Biochemist: Which surface of the target, a putative amidase domain from Megamonas, does this 68-residue minibinder cover?

The target sequence is: MNYALVPNIGSEDDFWFFVQDGTNFVSQCWYTGGIKQNSGWHWQNRKHHTKSWTDMKKFVQYMTKYSAYYSDNNKPVARICRDKNSVRMGDLIQFRNNADIWYKLAIITEIKNSEIYYVQHSPNCLEHRLSEDNAKEIRFICAKN

The starting binder is: MLNLPSIAIIVRINLAADGGESPEDLVEELLGKYRDHPEEYATALRRAKEQQPDSPYVNALVRAREAA

Modelled complex:
Amino acid sequence: MNYALVPNIGSEDDFWFFVQDGTNFVSQCWYTGGIKQNSGWHWQNRKHHTKSWTDMKKFVQYMTKYSAYYSDNNKPVARICRDKNSVRMGDLIQFRNNADIWYKLAIITEIKNSEIYYVQHSPNCLEHRLSEDNAKEIRFICAKN
Amino acid sequence: MLNLPSIAIIVRINLAADGGESPEDLVEELLGKYRDHPEEYATALRRAKEQQPDSPYVNALVRAREAA
């Protein structure tokens, strides 16, 4: 499947669109980091893209399960991890609220002195320290080799 | 395998833009940060330009590196 890079995929306006839970921002980051587009996960513009690019549940399902169908070794792009000592810059954090809904997806930007810092883009692009967060539950989504 | 400098730079650019920071201050910060890693910085800037070709922050970063 040939999903040529869309001319405006990296425009600043694309980072501001679909900001509700941060998924679009994270998709743009992982694409910039080298994750390949395909029929299961791609962005051309606001009207033509996969739900996996903008919808957190679809994104996580794609990255941890369905992306294996597009890999040479039948291996998904990412795994769910709960060990904060295994994560690196570029890995993701998913946050669950008291209604048991996974509502926020963010990207780790720095790990320093055992502190994890992340950025979310929902609605503002702000850096946060994980130890100060009050989410009911978190989990990590770690990109594989 | 994720290219971490490219992610770091695109994230930092978006933070600067959202926070209304000066493109010139961002140039100074990133030139200092990547002084000892010129090839990684060049790769990250090419990817940032591909992603945000109209960004005044990206354009300032690219111009400053080319002038060096």
């Amino acid at each position: 499947m040939n999903y040529a890079l869309v001319p405006n995929i990296g425009s600043e306006d694309d980072f501001w669109f679909f900001v509700q839970d941060g998924t679009n921002f994270v998709s743009q980051c992982w694409y910039t980091g080298g994750i390949k587009q395909n029929s299961g996960w791609h962005w051309q513009n606001r009207k033509h893209h996969t739900k996996s690019w903008t919808d957190m549940k679809k994104f996580v399902q794609y990255m941890t399960k369905y992306s294996a169908y597009y890999s040479d070794n039948n291996k998904p792009v990412a795994r769910i991890c709960r060990d904060k000592n295994s994560v690196r810059m570029g890995d993701l954090i998913q946050f669950r609220n008291n209604a048991d809904i996974w509502y926020k997806l963010a990207i780790i930007t720095e790990i320093k002195n055992s502190e994890i810092y992340y950025v979310q883009h929902s609605p503002n692009c702000l850096e946060h320290r994980l130890s100060e967060d009050n989410a009911k539950e978190i989990r990590f989504i770690c990109a594989k080799n | 395998m994720l290219n971490l400098p490219s992610i770091a730079i695109i994230v930092r650019i978006n933070l600067a833009a959202d926070g209304g920071e000066s493109p010139e201050d961002l140039v100074e910060e990133l030139l200092g940060k990547y002084r000892d890693h010129p090839e990684e910085y060049a790769t990250a800037l090419r990817r940032a330009k591909e992603q945000q070709p109209d960004s005044p922050y990206v354009n300032a970063l690219v111009r400053a590196r080319e002038a060096a």

Structural biologist: It covers a helix carrying target residues Phe25, Cys29 and Thr32, and the neighbouring surface around Met89, Val119 and Cys125. The binder's N-terminal loop and first helix make most of the contacts, with help from its third helix. Every structure and outcome here is predicted, not measured. Each mutant is built on and compared with the incumbent, the best design so far.

Biochemist: What happens with L4P and I7V, both in the first helix?

Structural biologist: Predicted binding is weaker. Originally, binder Leu4 touches target Met89, while Ile7 lies against the target's Cys29, Gly33 and Met89. The mutant cannot be placed reliably, so its contacts offer no explanation. The starting design remains the incumbent.

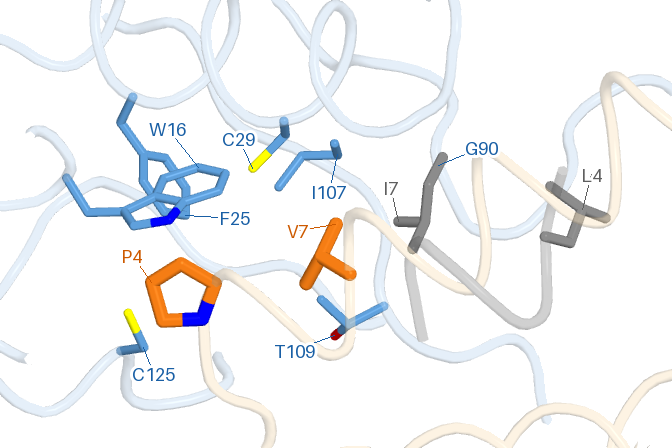
L4P and I7V, with old side chains gray, new ones orange, and target residues including Cys29, Gly90 and Ile107 blue. Throughout, dashed lines are the polar contacts of just the one model drawn; some don't hold up in repeat predictions, and the text doesn't count them.

Biochemist: And I10F in the first helix, with E40D in the third?

Structural biologist: The modelled interface improves greatly, and both edits are carried forward. Binder Ile10 touches target Phe15 and Thr32; in a shifted pose, Phe10 meets the target's Phe25, Gln28, Cys29 and Thr32. Binder Asp18 also gains target Asn124. The broad ring plausibly covers the target helix better. Position 40 makes no lasting contact either way, though the edits are not separated.

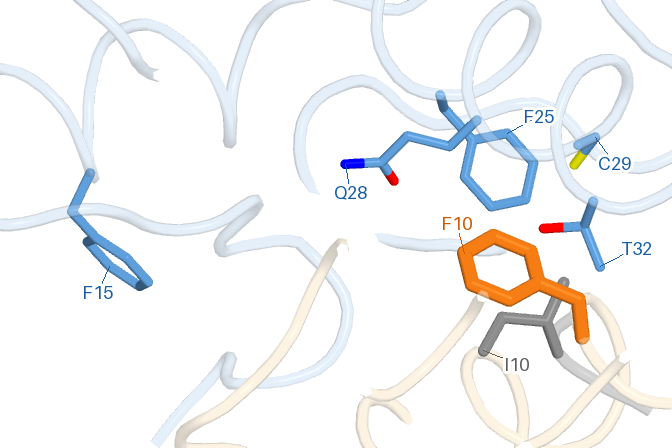
I10F beside target Phe15, Phe25, Gln28, Cys29 and Thr32.

Biochemist: How does I7Y fare?

Structural biologist: It is predicted to bind far more weakly. The tyrosine loses target Gly33, reaches Gly90, Ile107 and Thr109, and hydrogen-bonds to the Ile108 backbone. Meanwhile, binder Leu2 loses target Ala143, and binder Leu15 loses target Val119. Accommodating the bulky ring may unseat its neighbours.

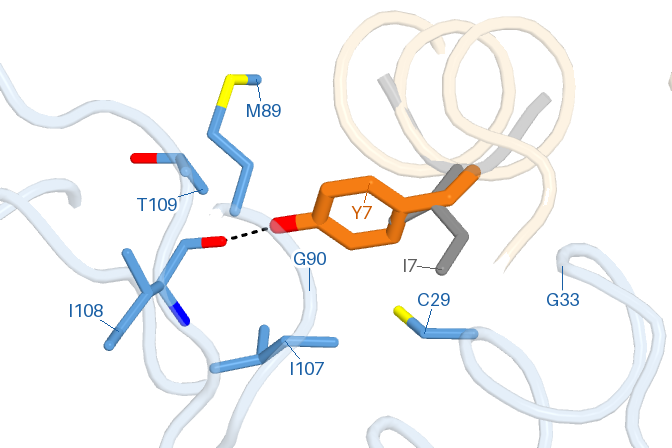
I7Y among target Cys29, Met89, Ile107, Ile108 and Thr109.

Biochemist: What about D18I in the first helix, with Q52Y in the loop after the third?

Structural biologist: The mutant underperforms in silico. Binder Asp18 touches target Asn124 and hydrogen-bonds to the Cys125 backbone; isoleucine, whose side chain cannot hydrogen-bond, merely rests against Cys125. Binder Asn14 loses that cysteine too. Tyr52 bonds to target Gln28, which Gln52 only grazes, but this apparently does not compensate.

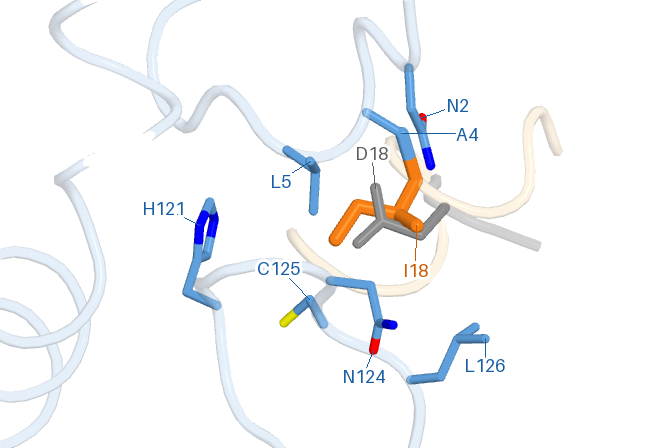
D18I near target His121, Asn124, Cys125 and Leu126.

Biochemist: What do A8I and F10G do in the first helix?

Structural biologist: The modelled interface deteriorates sharply. Gly10 gives up the ring's contacts with the target helix and just brushes target Met89. The binder adopts a different pose, with Ile8 against target Thr32, whereas Ala8 skims Met89. Losing the ring is the likelier cause, although both edits could contribute.

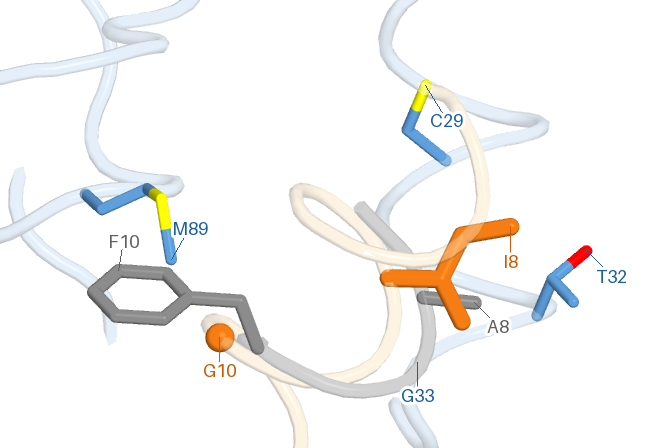
F10G and A8I, with the old binder laid onto the new pose, near target Cys29, Thr32, Gly33 and Met89.

Biochemist: And Q51L, in the third helix?

Structural biologist: Predicted binding is stronger, and this mutant becomes the incumbent. Binder Gln51 touches target Gln28 and Tyr31 and hydrogen-bonds to Thr32. Leucine gives up that bond, keeps the other contacts and adds target Trp53, suggesting that this aromatic patch suits a nonpolar partner. Binder Arg47 gains a bond to the target's Thr32 backbone, while binder Leu15 loses target Val119.

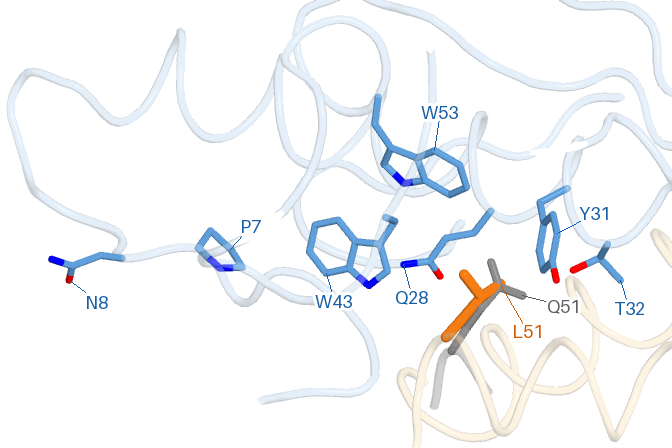
Q51L beside target Gln28, Tyr31, Thr32 and Trp53.

Biochemist: What comes of L2Y, in the N-terminal loop, together with D18Q?

Structural biologist: This mutant is predicted to bind much more weakly. Binder Leu2 nestles among target Trp30, Gly33, Ile35, Gly90 and Ala143; tyrosine instead lies against Arg88 and Ala143 and bonds to the Gly90 backbone. Gln18 loses the aspartate's hydrogen bonds to target His121 and Cys125. With both ends of the interface disturbed, neither edit can be singled out.

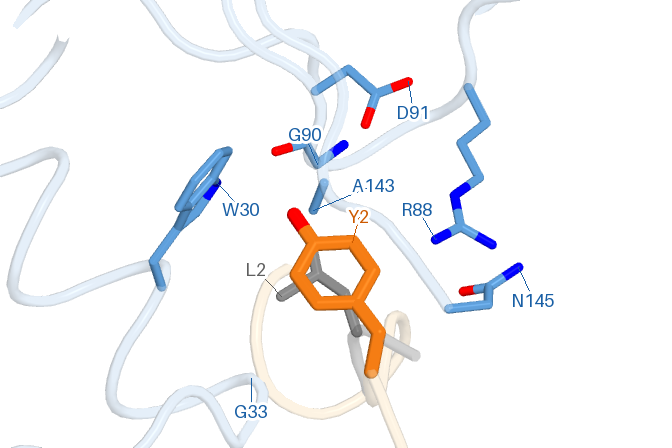
L2Y among target Trp30, Gly33, Arg88, Gly90 and Ala143.

Biochemist: How does I7S compare?

Structural biologist: It underperforms badly in silico. Serine keeps target Cys29 but loses Gly33, and the pose shifts. Despite new contacts from binder Ala8 and Val11, Leu2 loses target Gly90 and Asp18 loses its bond to target His121. A small polar group probably fills this largely nonpolar site poorly.

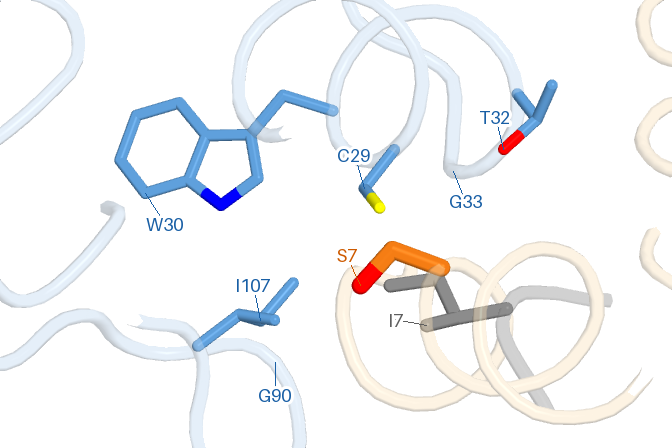
I7S near target Cys29, Trp30, Gly33 and Ile107.

Biochemist: What about N3S, in the N-terminal loop, with F10N?

Structural biologist: Predicted binding is far weaker. Binder Ser3 preserves Asn3's main-chain hydrogen bond to target Gly33, though not its packing there. Asn10 retains only target Thr32 from the ring's contacts, the pose shifts, and binder Leu51 loses target Trp53. I suspect the missing aromatic surface, but N3S is not tested alone.

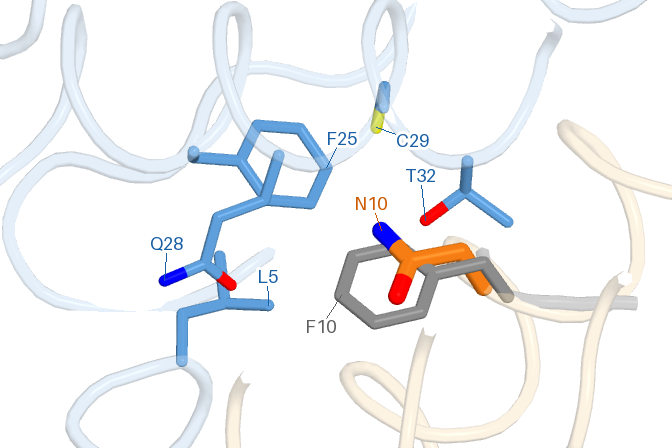
F10N beside target Phe25, Gln28, Cys29 and Thr32.

Biochemist: And F10Y?

Structural biologist: Predicted binding is about the same, so the incumbent keeps Phe10. Tyrosine covers the same target residues and adds a hydrogen bond to Gln28, while binder Gln52 loses its own bond to that residue and Leu51 loses target Trp53. The ring seems to be what matters, with no net gain from the hydroxyl.

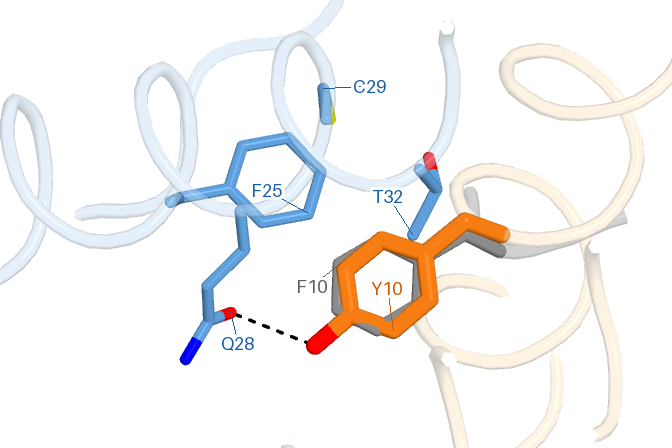
F10Y with target Phe25, Gln28, Cys29 and Thr32.

Biochemist: What does N14W do in the first helix?

Structural biologist: The modelled interface deteriorates. Binder Asn14 sits against target Phe25 and Cys125, and tryptophan extends to Leu5 and His121 as well. However, the pose shifts and binder Phe10 loses target Phe25, so the large indole may be competing with that ring for space.

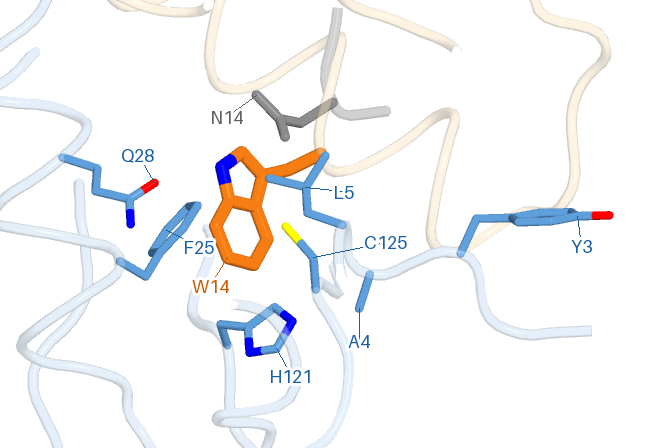
N14W among target Leu5, Phe25, His121 and Cys125.

Biochemist: How do L4P and I7V fare on the present incumbent?

Structural biologist: Here they perform comparably in silico, and are not adopted. Binder Pro4 keeps target Met89, and Val7 touches Cys29 and Met89 rather than Cys29 and Gly33. Proline is often tolerated at the start of a helix, and valine remains branched and nonpolar. Since this pair sets back the starting design, the edits adopted since may cushion it.

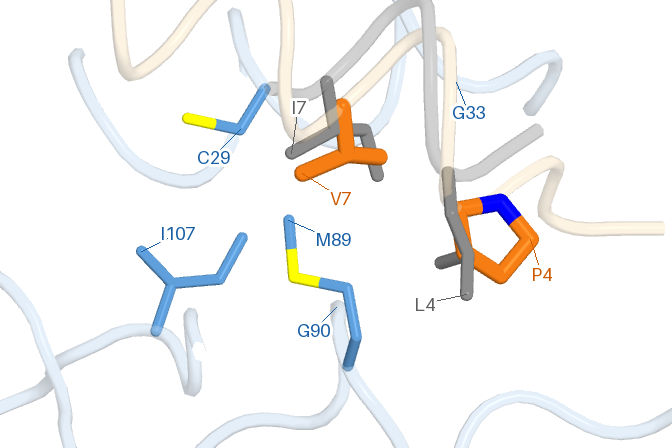
L4P and I7V near target Cys29, Gly33 and Met89.

Biochemist: What about the loop edits L2I and Q52W?

Structural biologist: Predicted binding becomes much weaker. Binder Ile2 keeps target Trp30, Ile35 and Ala143 but loses Gly33 and Gly90, perhaps because it branches closer to the backbone. Trp52 forfeits the glutamine's bond to target Gln28 and finds no stable partner. Nearby, binder Arg47 loses its bond to target Thr32, and Leu51 loses target Trp53. Either edit could be responsible.

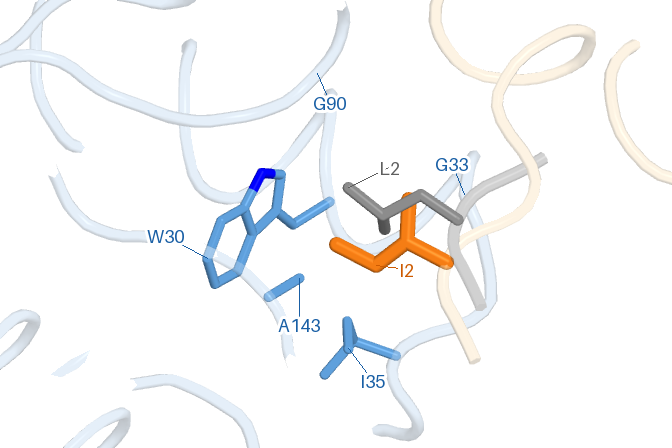
L2I among target Trp30, Gly33, Ile35, Gly90 and Ala143.

Biochemist: And A42R, in the third helix?

Structural biologist: It underperforms the incumbent in silico. Neither alanine nor arginine touches the target consistently here, so the contacts do not explain the result.

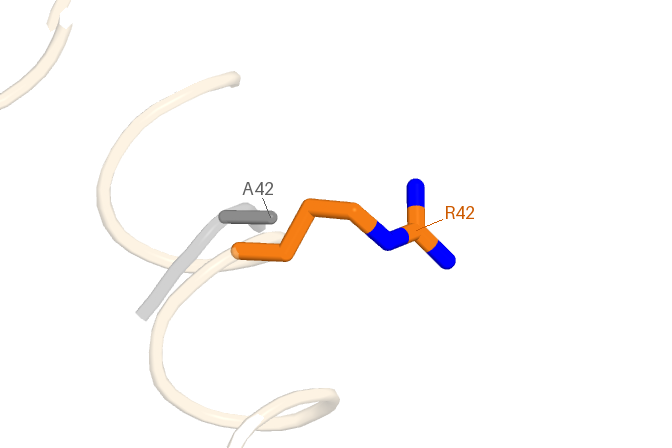
A42R, with no target residue close enough to be drawn.

Biochemist: What is the effect of N14G?

Structural biologist: The modelled interface deteriorates severely. Without a side chain, this binder position loses target Phe25 and hardly reaches Cys125. Glycine probably leaves a gap, and its flexibility may also destabilize the helix.

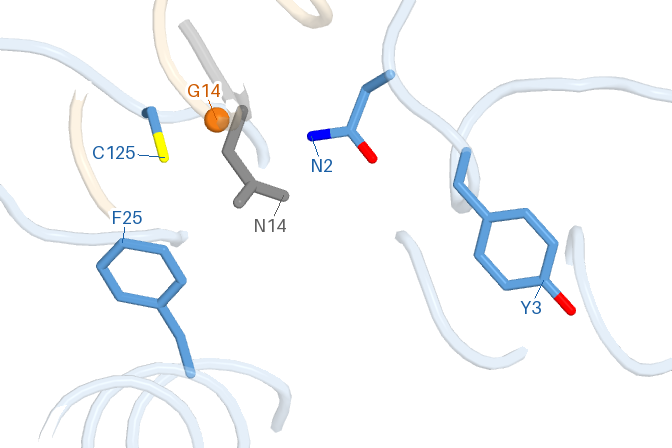
N14G near target Phe25 and Cys125.

Biochemist: How about L15I in the first helix, with G20N in the following loop?

Structural biologist: Predicted binding is essentially unchanged, and the incumbent stays. Binder Leu15 touches target Cys125 and Glu127, whereas isoleucine keeps only Cys125, suggesting that the Glu127 contact is dispensable. Position 20 has no persistent target contact in either form.

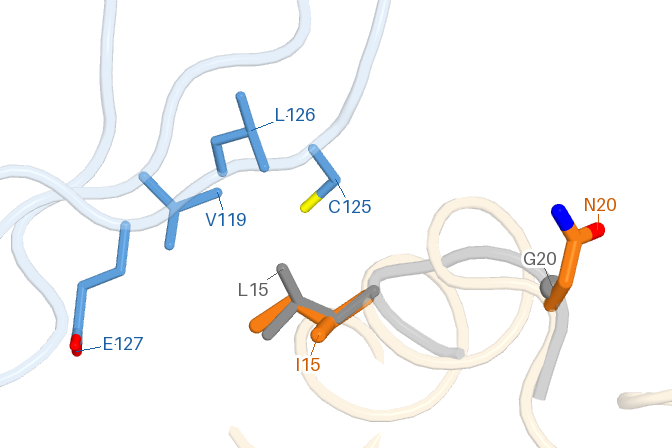
L15I and G20N with target Val119, Cys125, Leu126 and Glu127.

Biochemist: And N14V with P53I, in the loop after the third helix?

Structural biologist: The mutant is predicted to bind more weakly. Binder Val14 still meets target Phe25 and Cys125, and binder position 53 has no regular partner before or after. Yet binder Arg47 and Gln52 lose their bonds to target Thr32 and Gln28, and Leu51 loses target Trp53. Removing proline may loosen that region, though the valine could also contribute.

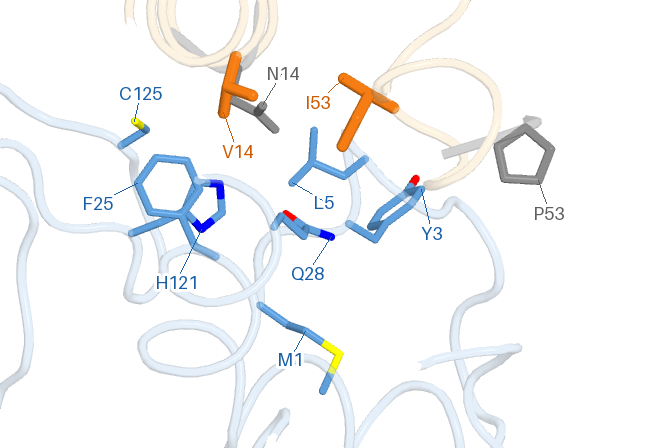
N14V and P53I with target Tyr3, Phe25, Gln28 and Cys125.

Biochemist: What do L4T and the loop edit D54L do?

Structural biologist: The modelled interface holds level, and neither is kept. Binder Thr4 touches target Met89 as leucine does. Binder Asp54 only brushes target Met1 and Asn2, so losing those contacts with leucine seems to cost little.

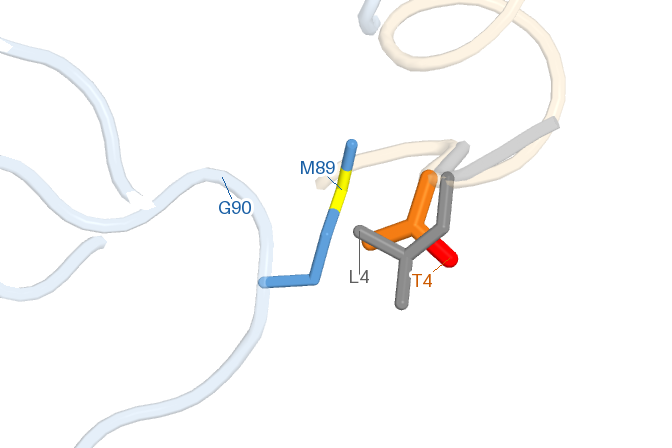
L4T beside target Met89 and Gly90.

Biochemist: Which design is best overall?

Structural biologist: The incumbent carrying I10F, E40D and Q51L. It is predicted to bind far more tightly than the start, with a confidently modelled interface.

Its sequence is: MLNLPSIAIFVRINLAADGGESPEDLVEELLGKYRDHPEDYATALRRAKELQPDSPYVNALVRAREAA

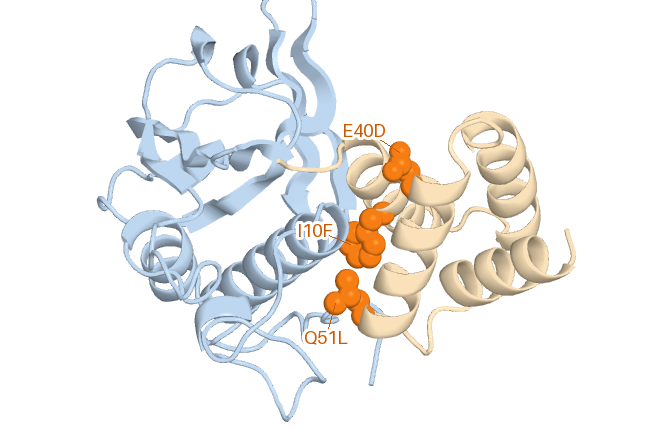
The whole final complex, with the target pale blue, the binder pale orange, and the side chains changed by I10F, E40D and Q51L as orange spheres.

Biochemist: So what does this target want from a binder?

Structural biologist: The predictions favor an aromatic ring, phenylalanine or tyrosine, at binder position 10, spread across target Phe25, Gln28, Cys29 and Thr32. They favor leucine at binder position 51, against target Tyr31 and Trp53, and a medium-sized, branched nonpolar side chain at position 7, by target Cys29. At binder position 14, asparagine does best of those tried, meeting target Phe25 and Cys125.

On the less certain evidence of paired edits, they also favor keeping binder Leu2 against target Trp30 and Ile35, and binder Asp18 hydrogen-bonded to target His121 and the Cys125 backbone. Binder Arg47 and Gln52 add hydrogen bonds along the target helix, while binder positions 4, 15, 20 and 54 appear more tolerant.

In the binder, the predictions argue against losing the ring at 10, tyrosine or serine at 7, glycine or tryptophan at 14, and arginine at 42. They favor side chains that fit without dislodging the contacts around them, even when a larger one would reach more of the target.